Biochemist: The target is an archaeal PPC domain-containing protein: MISDIEKNYIVVKLEKGDDVGESISQVLDDYGIFSGLIEYGIGMIRDLEVGYWNGKEYEKAKLQMPGEVVSFHGTISSNEPRLHIHTSVAISDHSVKGGHFFSGTADPLMEIHILRLEEVVLKRELNPNSGLKELTFD

The starting design is a 71-residue minibinder: RRELTLAEAIALVDRLDDELAEARRRYYASGSEEDLREAESVKEQLKAAFRQQAPATLRYVRELKLGRPPQ

In silico complex, binder last:
């Protein structure tokens, strides 16, 4: 994994075999990011695990084969869960599948753009009405 | 050991942003390894300043919630 920064813009290249969630978390620690945005991700991801919220729980699906990332974006919060990411991938027949990102591995690579927020503090708080850890501002 | 206020942390980050941009321009003009090392050194200082800014932001927000004047 390699990365660079211009002002608050961080560009990250994940290499083959890099765990996507763990690699993003490492970048957050390296650059001192506690609130931010995942502006985009492109590349390919294998062993993708995504979820669909059915009102009570996430219905998970796993895509073993590498998919072309069509969308990859979300928020970075100061508390757990730090990452809230939605993704979609195109598979070999060009159909698109996606959902709430849980895990995946870059293969052969991913390119991710992160915006560091300087002063706005993003947080996650459980809303008992939805059952979800919802975005709040501190 | 000294904790920065949020205003001080922002000013430090702003200064290091400018220093990094200038150091990169020098490297792009010269292509020298010395200028590259200087730009990388400033980048590491900027990362360290970000780590100082994060807790300063959290302290500032906490004081607002307690009804105290922000620093």
């Amino acid at each position: 994994m390699i990365s660079d920064i211009e002002k608050n813009y961080i560009v990250v290249k994940l290499e083959k075999g890099d765990d996507v969630g763990e690699s993003i978390s490492q970048v957050l620690d390296d650059y001192g990011i506690f609130s931010g945005l995942i502006e985009y991700g492109i590349g390919m991801i294998r062993d993708l695990e995504v979820g669909y919220w059915n009102g009570k729980e996430y219905e998970k699906a796993k895509l073993q084969m590498p998919g072309e990332v069509v969308s990859f974006h979300g928020t970075i919060s100061s508390n757990e869960p730090r990452l809230h990411i939605h993704t979609s991938v195109a598979i070999s027949d060009h159909s698109v599948k996606g959902g709430h990102f849980f895990s995946g591995t870059a293969d052969p690579l991913m390119e991710i753009h992160i915006l560091r927020l300087e002063e706005v503090v993003l947080k996650r708080e459980l809303n008992p009405n939805s059952g979800l850890k919802e975005l709040t501002f501190d | 050991r000294r904790e920065l206020t949020l205003a001080e942390a922002i000013a430090l980050v702003d200064r290091l942003d400018d220093e990094l941009a200038e150091a990169r321009r020098r490297y792009y003009a010269s292509g020298s390894e010395e200028d590259l090392r200087e730009a990388e050194s400033v980048k590491e200082q900027l990362k360290a300043a970000f780590r100082q800014q994060a807790p300063a932001t959290l302290r500032y927000v906490r004081e607002l919630k307690l009804g105290r004047p922000p620093q």

How does it sit?

Structural biologist: Every structure here is predicted, and every outcome is computed from those structures, not measured. The binder's second helix runs across the target's Ile5, Tyr31, Phe34 and Val121, with lysines reaching target Asp4 and Asp138 at either end. The first helix adds Arg24, also paired with target Asp4.

Biochemist: With that as the baseline, what does the binder substitution R51Y do?

Structural biologist: Arg51, on helix 2, hydrogen-bonds to the backbone of target Asp30. The mutant ranks far lower, with no reliable pose. Tyrosine probably cannot reproduce that bond.

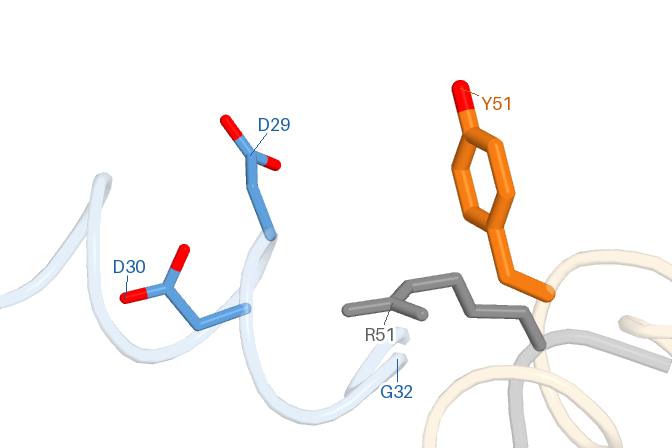
R51Y overlaid on the baseline pose, with the old side chain gray, the new one orange, and target Asp29, Asp30 and Gly32 blue. Dashes in these pictures mark polar contacts in a single prediction; the text follows the consensus of the predictions, so the two can differ.

Biochemist: And R24A/K65R?

Structural biologist: Binder Arg24 bonds to target Asp4 and the Ile5 backbone, while Lys65 on helix 2 pairs with target Asp138. This ranks far lower and cannot be placed confidently. I suspect the loss of Arg24, but neither substitution is isolated.

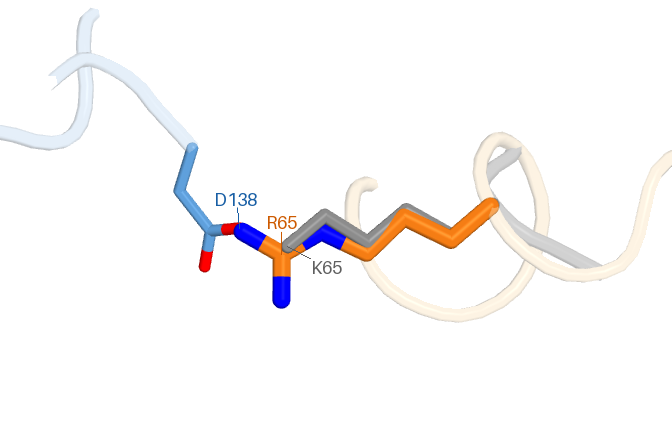
K65R overlaid on the baseline pose beside target Asp138.

Biochemist: What about F50A?

Structural biologist: Phe50, on helix 2, nestles against target Ile5, Tyr31 and Arg116. Alanine ranks far lower, leaving the docking uncertain. A methyl group is presumably too small to fill that space.

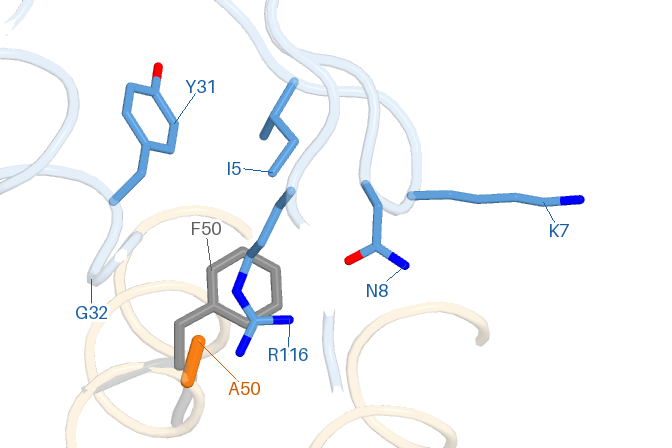
F50A overlaid on the baseline pose among target Ile5, Tyr31 and Arg116.

Biochemist: How does Q53H/L58F fare?

Structural biologist: On helix 2, Gln53 hydrogen-bonds to target Arg116 and Glu118, and Leu58 rests against target Phe34 and Val121. The pair ranks far lower, without a dependable pose. Either rigid ring might fit poorly.

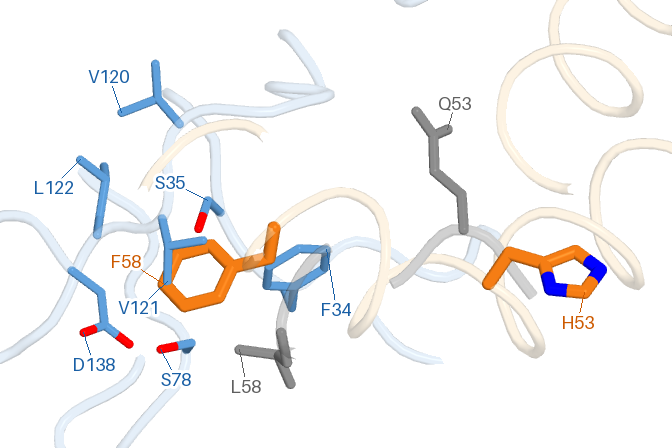
Q53H/L58F overlaid on the baseline pose, with target Phe34, Ser78 and Val121.

Biochemist: What does R51N give?

Structural biologist: It replaces the arginine bonded to the target's Asp30 backbone, and ranks far lower. No clear pose emerges. Asparagine and tyrosine can both donate hydrogen bonds, so arginine's flexible reach or charge may be what matters.

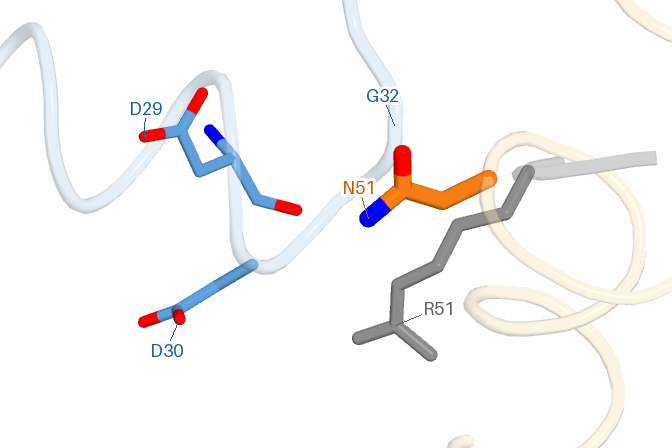
R51N overlaid on the baseline pose near target Asp29, Asp30 and Gly32.

Biochemist: And D17N/L58Y?

Structural biologist: Asp17, on helix 1, grazes target Lys7, while binder Leu58 meets target Phe34 and Val121. The mutant ranks higher and becomes the baseline. Both new residues keep the old partners, so the contacts explain neither the gain nor which substitution supplies it.

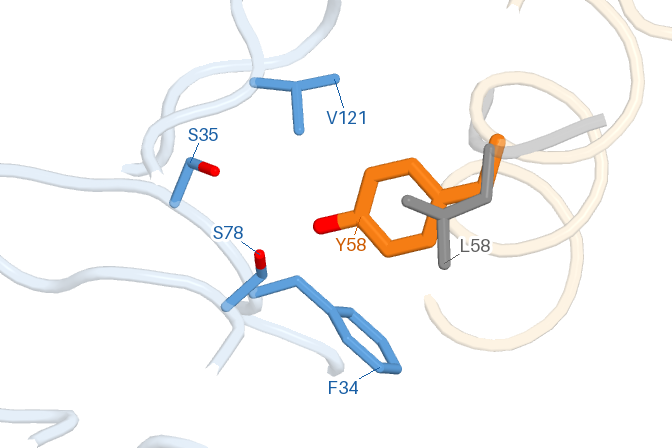
L58Y beside target Phe34, Ser78 and Val121.

Biochemist: From there, what about F50Q?

Structural biologist: This removes the ring lying against target Ile5, Tyr31 and Arg116. It ranks far lower, with no trustworthy placement. Polar glutamine is probably a poor replacement for a broad hydrophobic face.

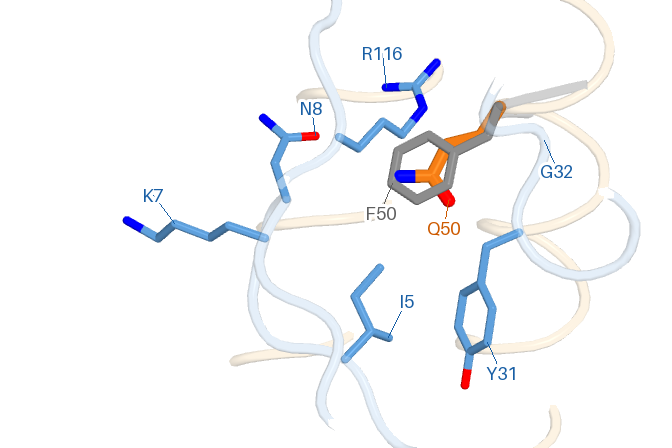
F50Q overlaid on the baseline pose among target Ile5, Tyr31 and Arg116.

Biochemist: And F50D?

Structural biologist: The same ring gives way to an acid near target Arg116. That too ranks far lower, and the pose is unresolved. Any attraction to the arginine apparently cannot repay lost packing and the cost of burying a charge.

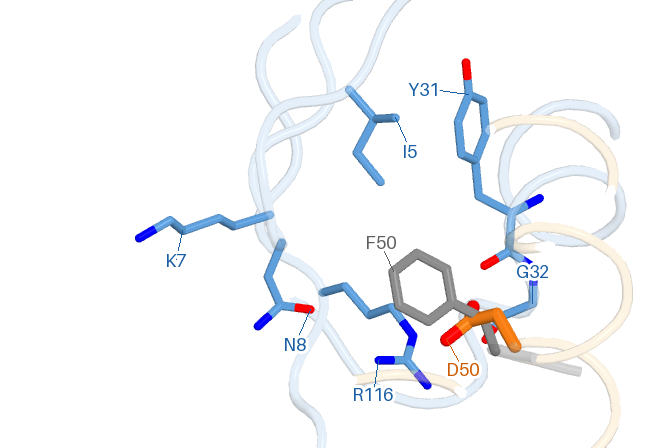
F50D overlaid on the baseline pose among target Ile5, Tyr31 and Arg116.

Biochemist: What happens with K43M?

Structural biologist: Lys43, on helix 2, forms a salt bridge with target Asp4 and leans on target Ile5. Methionine ranks far lower and yields no convincing pose. It has similar length but no charge, suggesting the salt bridge matters.

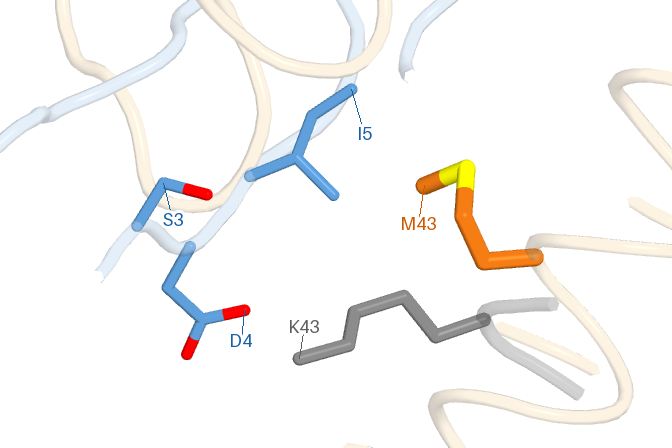
K43M overlaid on the baseline pose near target Ser3, Asp4 and Ile5.

Biochemist: How about N17L/K47M?

Structural biologist: Binder Asn17 brushes target Lys7. Lys47, on helix 2, lies against target Tyr31 and forms a salt bridge with target Asp30. The mutant ranks lower. Leu17 now meets target Ile5 and Lys7, and Met47 keeps the packing without the bridge. The pose shifts, and binder Arg51 and Gln53 each lose a hydrogen bond, which may outweigh the added contact.

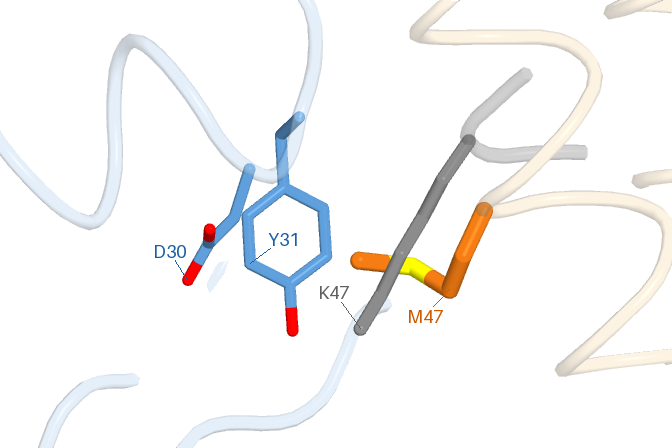
K47M beside target Asp30 and Tyr31.

Biochemist: What does I10N do?

Structural biologist: Ile10, on helix 1, has no consistent target contact in this baseline. Asparagine ranks higher and is carried forward. It has no steady partner either, but binder Phe50 gains a backbone hydrogen bond to target Arg116, and binder Gln53 settles against target Glu118. The benefit may be indirect.

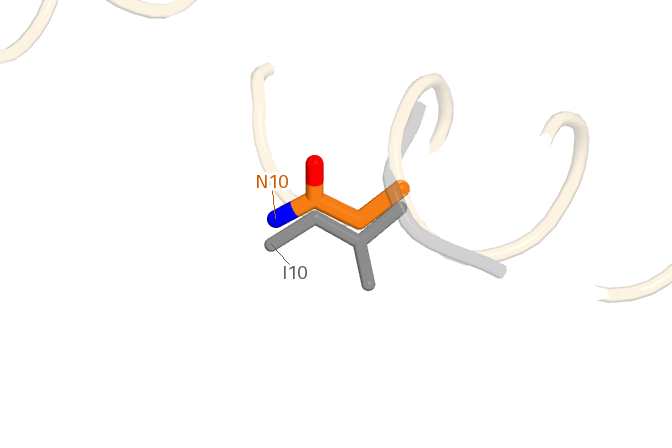
I10N, with no target residue close enough to draw.

Biochemist: And Y58L/E63D?

Structural biologist: Binder Tyr58 touches target Phe34, Ser78 and Val121, while Glu63, further along helix 2, has no steady partner. Together the substitutions rank higher, giving a new baseline. Leu58 retains target Phe34 and Val121, which also pick up binder Thr57 and Val61, respectively. Leucine may let its neighbours sit closer, though Asp63 could contribute without touching the target.

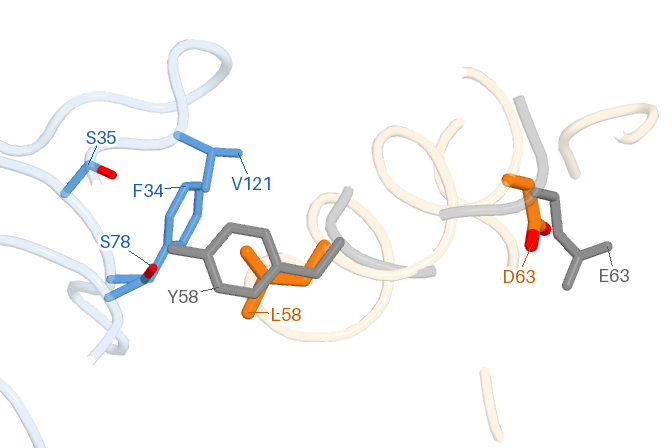
Y58L/E63D, with target Phe34, Ser78 and Val121.

Biochemist: What about A54S?

Structural biologist: Ala54, on helix 2, sits against target Gly32 and Phe34. Serine ranks far lower. It only skims that ring, and binder Thr57 and Leu58 lose their packing there, despite new contacts elsewhere. The spot seems too snug and nonpolar for a hydroxyl.

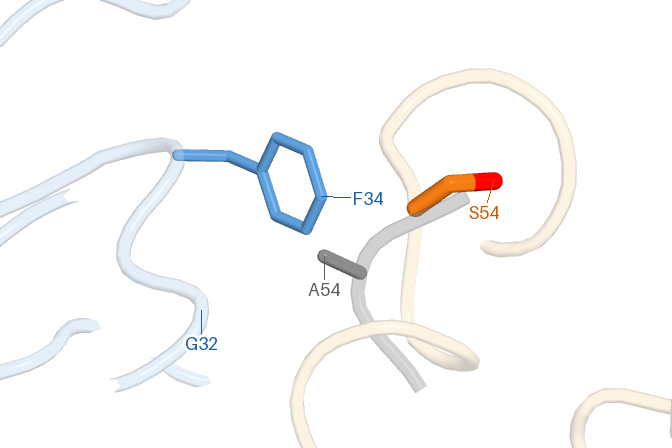
A54S beside target Gly32 and Phe34.

Biochemist: How does K65Q compare?

Structural biologist: Binder Lys65 lies against target Asp138 in a salt bridge. The ranking is about level, so lysine stays. Glutamine keeps the packing and makes a hydrogen bond instead, which appears sufficient.

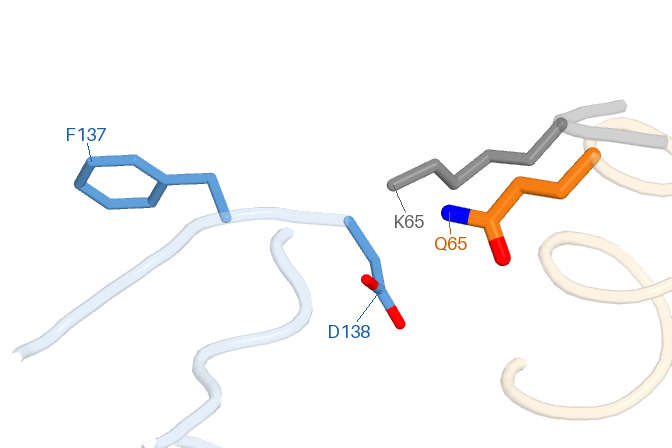
K65Q beside target Phe137 and Asp138.

Biochemist: And L6K?

Structural biologist: Leu6, on helix 1, makes no lasting target contact. This mutant ranks higher and becomes the baseline. Lys6 forms a salt bridge with target Glu119, so the gain plausibly comes from complementing that acidic loop.

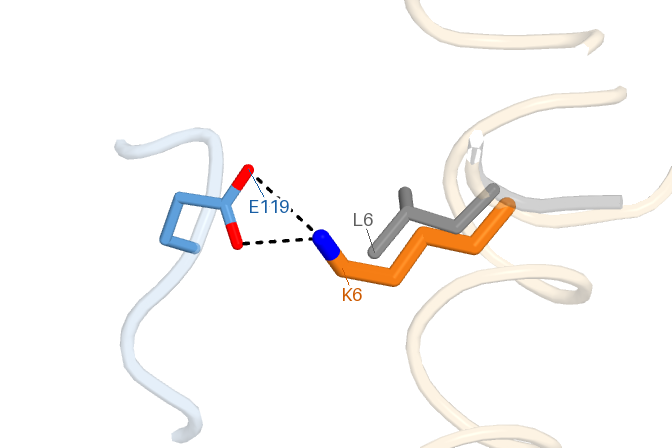
L6K beside target Glu119.

Biochemist: What does N10M/F50Y do?

Structural biologist: Binder Asn10 just reaches target Glu119, and Phe50 still contacts target Ile5, Tyr31 and Arg116. The combination ranks lower. Met10 grazes target Glu118. Tyr50 gains hydrogen bonds, including to target Asn8 and the Lys7 backbone, but loses target Tyr31, while binder Gln53 loses its bond to Glu118. The hydroxyl may draw the ring out of place, although methionine could share the blame.

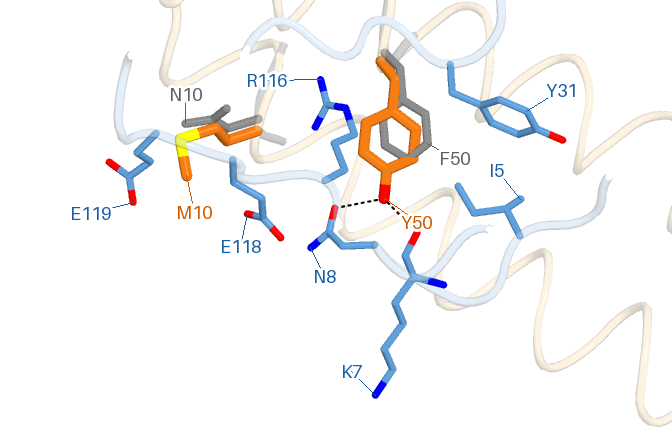
N10M/F50Y, with target Lys7, Asn8, Tyr31, Arg116 and Glu118.

Biochemist: And T57V?

Structural biologist: Thr57, on helix 2, rests on target Phe34. The rank is essentially unchanged, and threonine stays. Valine touches the same ring, though binder Ala54 loses contact with target Gly32. Shape probably counts for more than the hydroxyl here.

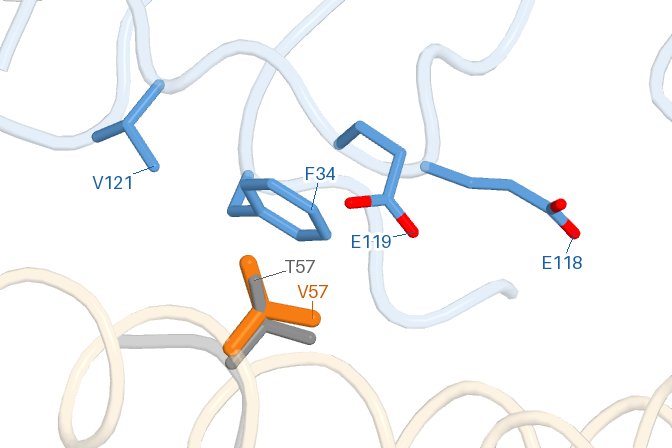
T57V among target Phe34, Glu118, Glu119 and Val121.

Biochemist: Which design is best overall?

Structural biologist: The one carrying L6K/I10N/D17N/E63D, with leucine restored at 58. It ranks far higher than the start, and its interface is confidently predicted.

Its sequence is: RRELTKAEANALVDRLNDELAEARRRYYASGSEEDLREAESVKEQLKAAFRQQAPATLRYVRDLKLGRPPQ

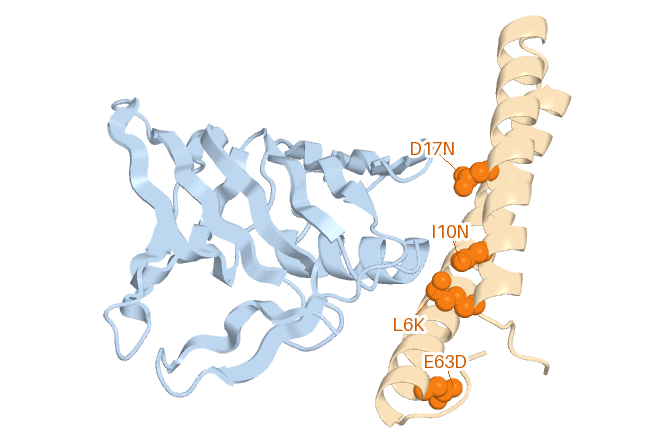
The final complex, with the target pale blue, the binder pale orange and side chains that differ from the start as orange spheres.

Biochemist: So what does this target want from a binder?

Structural biologist: The predictions favor a closely fitted nonpolar strip on helix 2: phenylalanine at 50 against target Ile5, Tyr31 and Arg116, then alanine at 54, threonine or valine at 57, and probably leucine at 58 around target Phe34.

Around that strip, they favor long, positive side chains facing the target's acidic residues: Lys43 and probably Arg24 toward Asp4, Arg51 toward the Asp30 backbone, and Lys6 toward Glu119. Binder position 65 accepts lysine or glutamine, and position 10 does better with asparagine than isoleucine. Binder Lys47 and Gln53 look worth keeping, though the evidence comes only from paired substitutions.

They disfavor shrinking the ring at 50 or making it polar, adding a hydroxyl at 54, and removing the positive side chains at 43 and 51.